Scientist: This site on the CDC27 family protein from Campylobacter is mostly helical, with greasy side chains lying among acids and lysines. How does a nanobody cover the one kind while accommodating the other?

The target is MKVDKNSLEEKFYASNDILYSLKLAQNAYDNRRYDEAIKWALISNEIDKDSAKSWIIFAKANYKKGNKQDALIALENFNSRVSNPEVIATIKQMKNGDLR

The starting nanobody is QVQLQESGGGSVQAGGSLRLSCVASGSNSYIYRMDWYRQAPGKQRELVAGIALDRRTKYGDFVKGRFTISRDNAKNTVYLQMDSLKPEDTAVYYCAASVLNSRGEWDGYWGHGTQVTVSS

In silico complex, binder last:
Amino acid sequence: MKVDKNSLEEKFYASNDILYSLKLAQNAYDNRRYDEAIKWALISNEIDKDSAKSWIIFAKANYKKGNKQDALIALENFNSRVSNPEVIATIKQMKNGDLR
Amino acid sequence: QVQLQESGGGSVQAGGSLRLSCVASGSNSYIYRMDWYRQAPGKQRELVAGIALDRRTKYGDFVKGRFTISRDNAKNTVYLQMDSLKPEDTAVYYCAASVLNSRGEWDGYWGHGTQVTVSS
Repeated sequence: MKVDKNSLEEKFYASNDILYSLKLAQNAYDNRRYDEAIKWALISNEIDKDSAKSWIIFAKANYKKGNKQDALIALENFNSRVSNPEVIATIKQMKNGDLR
Repeated sequence: QVQLQESGGGSVQAGGSLRLSCVASGSNSYIYRMDWYRQAPGKQRELVAGIALDRRTKYGDFVKGRFTISRDNAKNTVYLQMDSLKPEDTAVYYCAASVLNSRGEWDGYWGHGTQVTVSS
């Protein structure tokens, strides 16, 4: 089902709920709008600084933009603070060159 | 690297209004927060207003509803509408940006400042 970006934005600004900013970040990433994905991940990181999901989207979008080493550094630094299986798997995908 | 350019300063009589603008430019910049600071001669630099990427705002206590900060994310521009200006608002006004780089590290940048002068 296609996500209605405008409806999600309205819901986010009404509530400041990380659920909506994460959905907006993921939707932007899935549609290859990487700058937009980074901006929504940034907003999500400020709501919950330990959100693995938002840091993963942030790093994956930077990776897709060609900032591959920087993306890896960002996730490795996050993993040293908050160990998370999905973060570890993403780091491995980046190193193997099979990141989706 | 982020570069910040302020505009809109000038001279106005007390009770008047000015609108300041700050345009951010630079490659690979993810500006989370943009702020206005001011510094009068012989005083420390102080926060006037700030606005985050999610449009949440913060104001210095002295503002007391007289100033409004806003942001156009498509243009990487922040605005400060200053109404009911007083002579004590005379200062150099600086734009500042808080940036998260692609390594997840915070950097800070400052503009060169724009003079605001309020006459009695």

Colleague: That is the question for its binding loops, CDR1 to CDR3. Every structure and outcome here is a computed prediction, with nothing measured. Numbering runs sequentially along each chain, without an antibody scheme.

Scientist: The binder's Tyr32 lies against target Leu42 and Glu46, while its Ser102 touches Asn67 and hydrogen-bonds to Asp70. What happens with Y32K plus S102D?

Colleague: Predicted binding weakens, and the mutant has no reliable placement. An acid beside Asp70 could be repelled, but either mutation may be responsible.

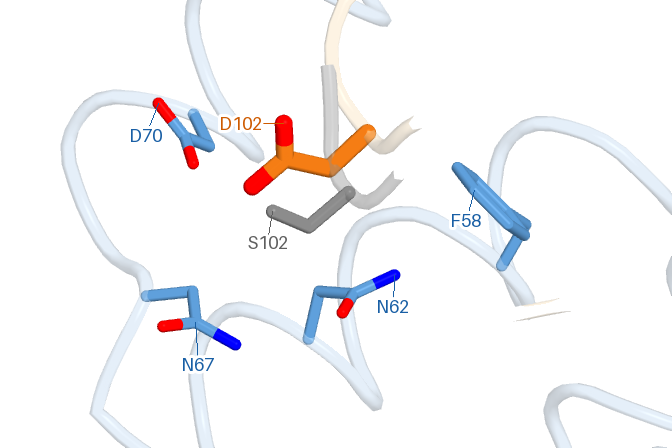
S102D laid onto the earlier pose near Asn67 and Asp70, with the old side chain gray, the new one orange and target residues blue. Each close-up shows one of several predicted models, with close polar atoms joined by dashes; only those that persist from model to model count as bonds in the text.

Scientist: Binder Asp54 rests on target Phe12 and Ile43. Does D54K, together with Y32R at the Leu42 and Glu46 contact, disrupt association?

Colleague: Yes, predicted association suffers, again with an uncertain pose. Positive charges may suit these partly greasy contacts poorly, though the mutations can't be separated.

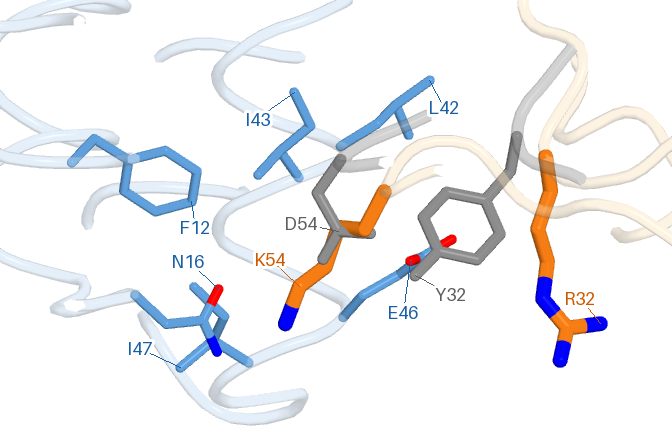
D54K and Y32R near target Phe12, Leu42, Ile43 and Glu46.

Scientist: Leu53 in CDR2 covers target Lys39, Leu42 and Ile43. Should I expect a boost from L53I?

Colleague: No, expect about the same binding. Isoleucine keeps Lys39 and Ile43 but leaves Leu42. Binder Arg56 gains a hydrogen bond to Asn16, and binder Tyr30 leaves Asp35. The changes may cancel, and Leu53 stays.

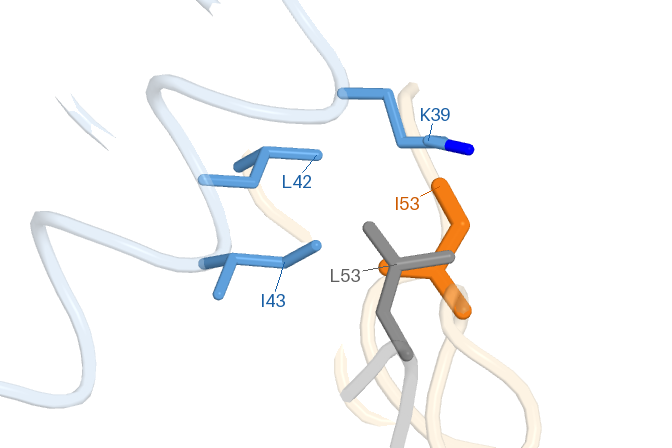
L53I beside target Lys39, Leu42 and Ile43.

Scientist: Asp107 in CDR3 has no lasting target contact. Does D107N cost us anything?

Colleague: No, it gains predicted binding and becomes the working design. Asn107 makes no steady contact either, and binder Tyr30 leaves Asp35. The contacts don't explain the gain.

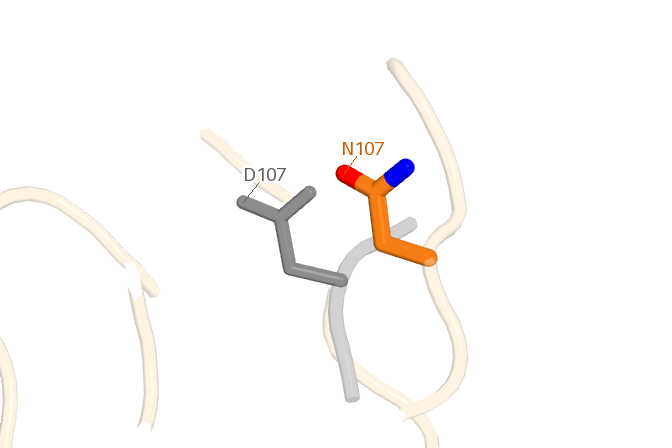
D107N, with no target residue close enough to draw.

Scientist: Binder Arg103 lies against target Asp70 and Ile73, forming a salt bridge with the acid. My claim is that R103Y beats the working design. Agree?

Colleague: Disagree; predicted binding is far worse, with no dependable pose. A rigid, neutral ring probably suits Asp70 less than a flexible, positive chain does.

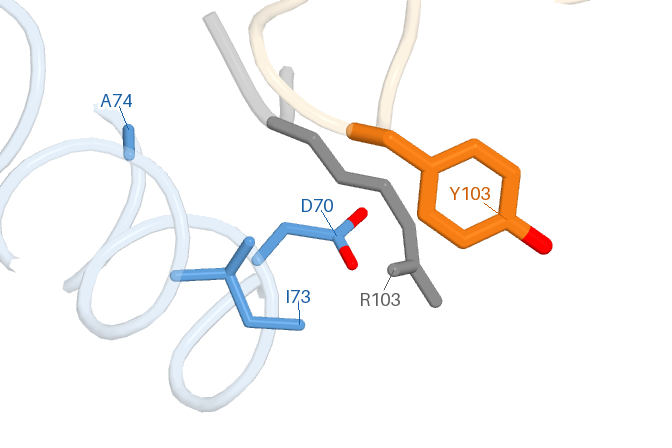
R103Y laid onto the earlier pose near target Asp70, Ile73 and Ala74.

Scientist: Is it true that D54Q, at the binder's contact with Phe12 and Ile43, leaves binding unaffected?

Colleague: Yes, essentially, in the prediction. Glutamine keeps Phe12 and gives up Ile43, so the negative charge seems dispensable. Asp54 stays.

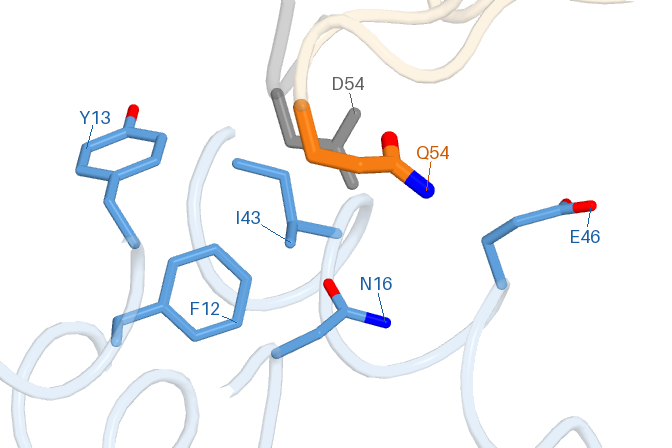
D54Q near target Phe12, Tyr13 and Ile43.

Scientist: What happens if R103F replaces the arginine that meets Asp70 and Ile73?

Colleague: Modelled binding gets weaker. Phenylalanine still touches both, but it offers Asp70 no countercharge, which may be the trouble.

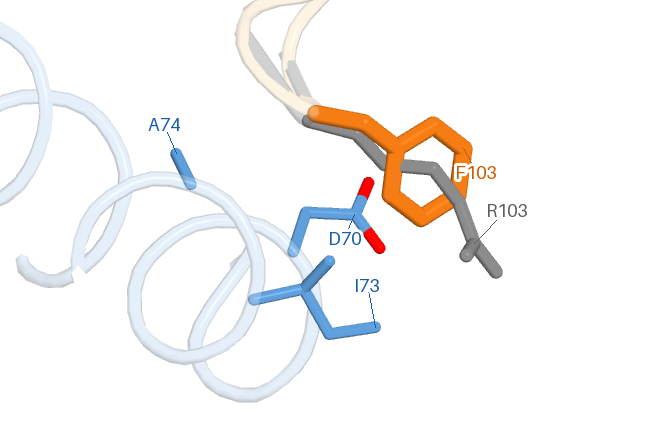
R103F beside target Asp70, Ile73 and Ala74.

Scientist: Binder Gly104 only grazes target Trp55, Phe58 and Ala74. Does G104V disrupt association?

Colleague: Yes, severely in the prediction, and the pose becomes uncertain. Valine may not fit there, or the loop may need a backbone bend that only glycine adopts easily.

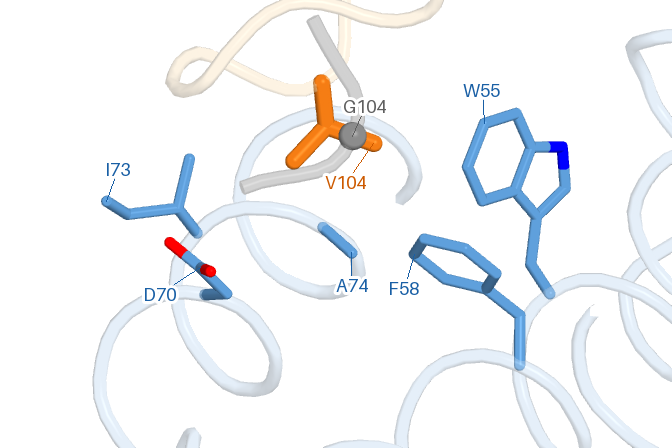
G104V near target Trp55, Phe58 and Ala74.

Scientist: Val99 in CDR3 makes no steady target contact. Should I expect V99T to boost binding?

Colleague: Yes, a boost is predicted, and it joins D107N in the working design. Thr99 has no steady contact itself, but binder Trp106 now meets target Trp55, and binder Tyr30 meets Phe58 while losing its hydrogen bond to Lys65. A polar group of similar size may resettle the loops.

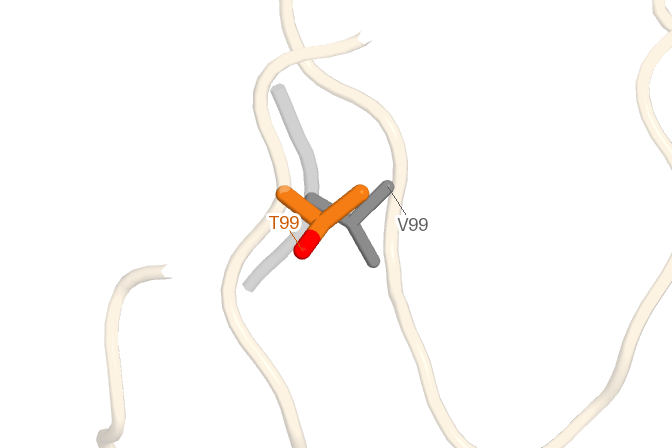
V99T, with no target residue within drawing distance.

Scientist: Tyr30 in CDR1 now covers target Ile38, Leu42, Phe58 and Asn62, hydrogen-bonding to the last. Does Y30I cost anything?

Colleague: Yes, a great deal of predicted binding. Isoleucine keeps only Ile38 and Leu42, and binder Leu53 slips off Leu42. It apparently lacks the reach and polar tip to serve the whole patch.

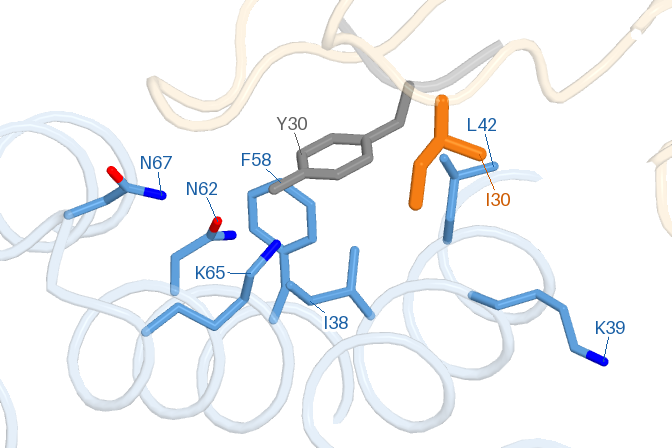
Y30I near target Ile38, Leu42, Phe58 and Asn62.

Scientist: With Thr99 in place, Arg103 still touches Ile73 and pairs with Asp70. I claim R103Y is an improvement in this setting. Agree?

Colleague: Disagree; it is predicted to bind worse. This time the ring settles against both residues, without a salt bridge. Like phenylalanine, it seems to supply contact without the right chemistry.

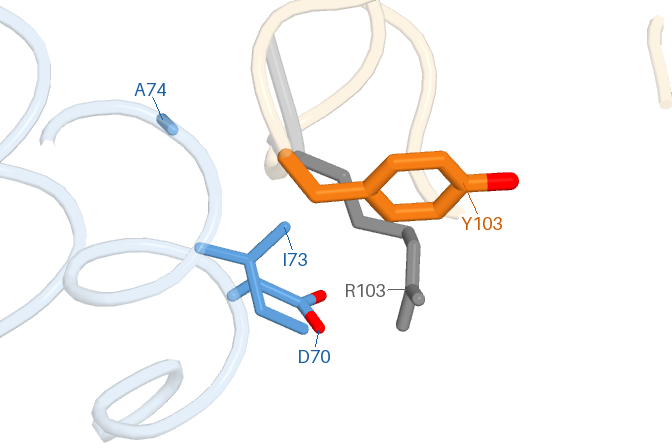
R103Y beside target Asp70, Ile73 and Ala74.

Scientist: Tyr30 spans from Ile38 to Asn62 on the target, and binder Arg56 touches Asn16. Would Y30F with R56K leave binding unaffected?

Colleague: No, predicted binding drops. Phe30 touches Ile38, Lys39 and Leu42 but loses Phe58 and Asn62. Lys56 hydrogen-bonds to Asn16, and binder Trp106 leaves Trp55. The missing hydroxyl is a plausible cause, but this pair doesn't isolate it.

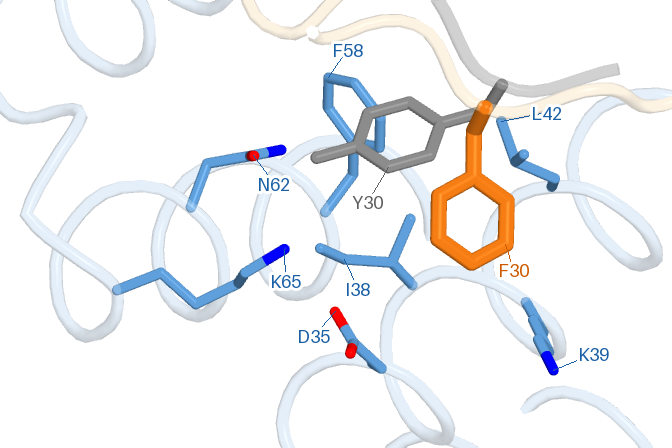
Y30F near target Ile38, Lys39, Leu42, Phe58 and Asn62.

Scientist: Binder Tyr32 now rests on just Glu46. What happens with Y32H?

Colleague: Predicted binding gets much weaker. Histidine still touches Glu46, and binder Tyr30 regains its bond to Lys65, but binder Leu100 and Trp106 both leave target Trp55. The larger ring may help hold CDR3 in position.

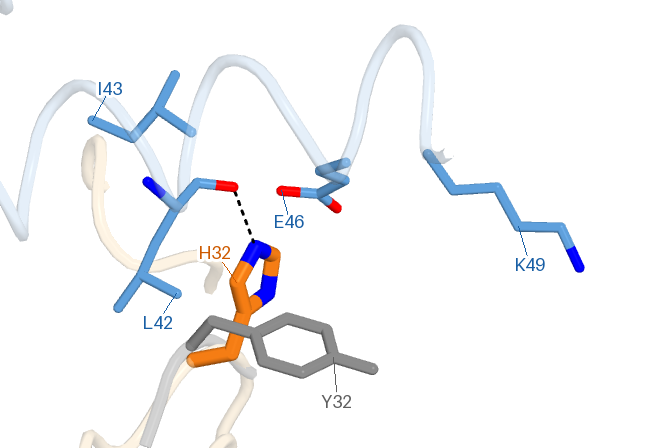
Y32H near target Leu42, Glu46 and Lys49.

Scientist: Does R56F, replacing the binder arginine that touches Asn16, disrupt association?

Colleague: Yes, modelled association weakens. The ring moves to Glu46. Binder Tyr30, Tyr32 and Arg55 gain hydrogen bonds to Lys65, Glu46 and Asn16 respectively, but binder Asp54 leaves Phe12 and Trp106 leaves Trp55. The added bonds apparently don't repay the lost packing.

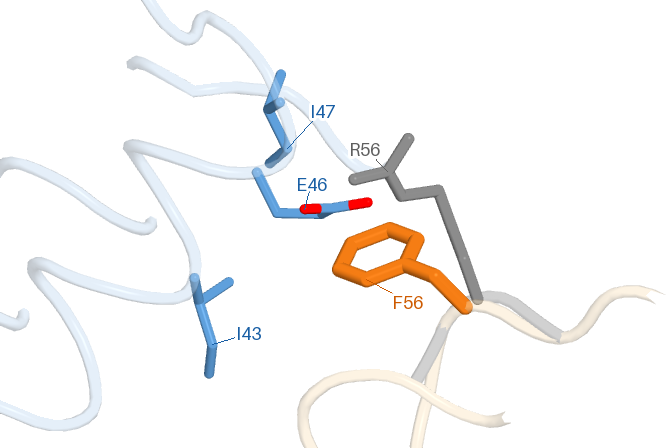
R56F near target Ile43, Glu46 and Ile47, with the old binder laid onto the new pose.

Scientist: Should I expect a boost from R103K, at the contact with Ile73 and the salt bridge to Asp70?

Colleague: No, expect little change. Lysine touches both without a steady salt bridge. That suggests a flexible, positive chain matters more than the exact pairing. Arg103 stays.

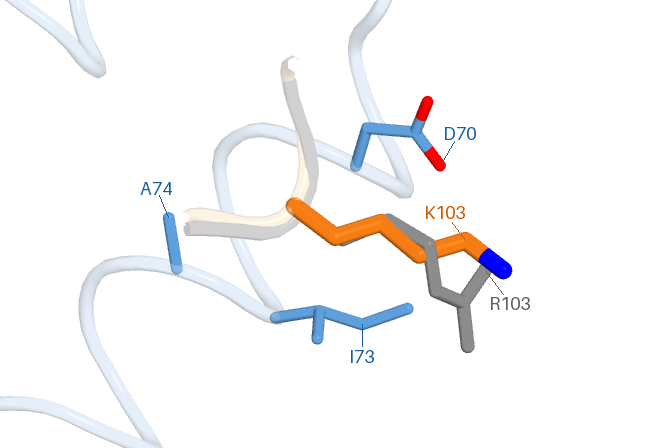
R103K beside target Asp70, Ile73 and Ala74.

Scientist: Binder Asn101 brushes target Phe58, and Ser102 hydrogen-bonds to Asp70. Does N101S with S102T cost us anything?

Colleague: No, predicted binding improves, and both enter the working design. Ser101 still brushes Phe58, Thr102 keeps the bond to Asp70, and binder Arg56 gains one to the backbone of Tyr13. Threonine might steady the loop while preserving the hydroxyl, but neither mutation can take sole credit.

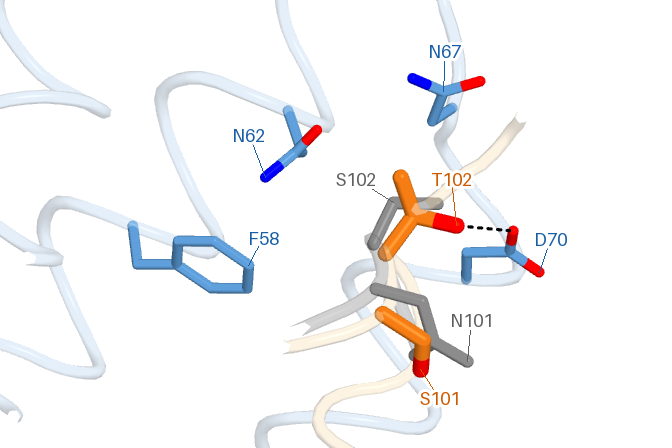
N101S and S102T near target Phe58, Asn67 and Asp70.

Scientist: Binder Arg55 touched Tyr13 at the start but now has no steady contact. I claim R55G binds better. Agree?

Colleague: Disagree; the prediction is about equal. Glycine makes no steady contact either, and binder Arg56 loses its bond to the Tyr13 backbone. The side chain seems to add little, and the mutation isn't kept.

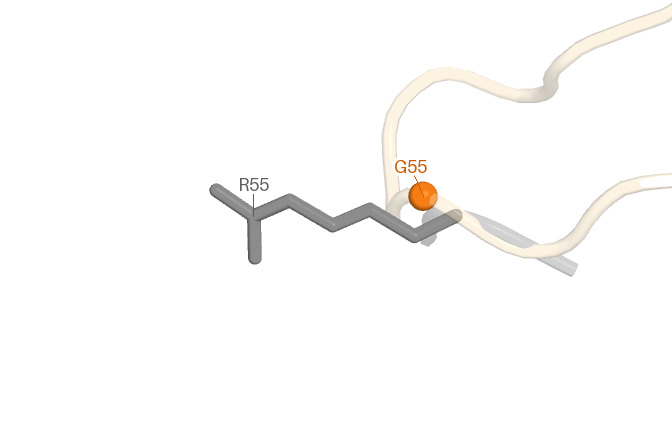
R55G, with no target residue near enough to show.

Scientist: Which design is best overall?

Colleague: The one carrying V99T, N101S, S102T and D107N, all in CDR3. It has a confidently modelled interface and is predicted to bind far better than the start.

Its sequence is QVQLQESGGGSVQAGGSLRLSCVASGSNSYIYRMDWYRQAPGKQRELVAGIALDRRTKYGDFVKGRFTISRDNAKNTVYLQMDSLKPEDTAVYYCAASTLSTRGEWNGYWGHGTQVTVSS

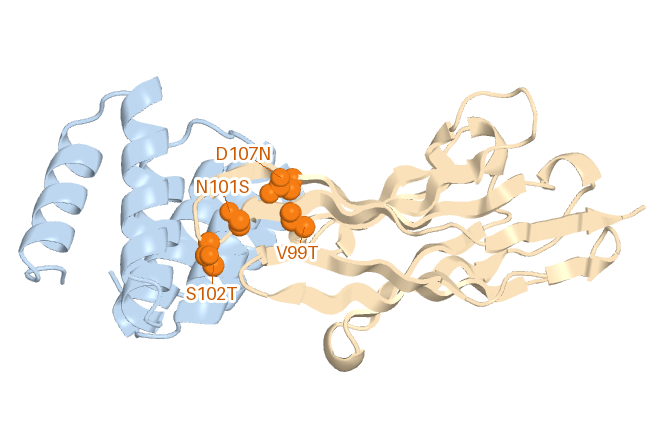
The final complex, with the target pale blue, the binder pale orange and the changed side chains as orange spheres.

Scientist: So what does this target want from a binder?

Colleague: The predictions favor broad cover of its greasy surface, with polar groups at the edges. Binder Tyr30 lays a ring across Ile38, Leu42 and Phe58 and bonds to Asn62. Leu53 supplies an aliphatic chain against Lys39, Leu42 and Ile43, and Leu100 does so against Leu42, Trp55 and Phe58. Trp106 adds a large ring at Asn45, Lys49 and Trp55.

At one edge, target Asp70 appears to want a small hydroxyl-bearing residue at binder position 102 and a flexible, positive chain at 103. At the other, binder Arg56 donates hydrogen bonds to Asn16 and the backbone of Phe12 and Tyr13, while position 54 accepts aspartate or glutamine.

The predictions argue against aromatic rings at 56 or 103, valine in place of Gly104, and shrinking Tyr30 or Tyr32. They favor modest, neutral, polar changes in CDR3, even at positions such as 99 and 107 that make no steady contact with the target.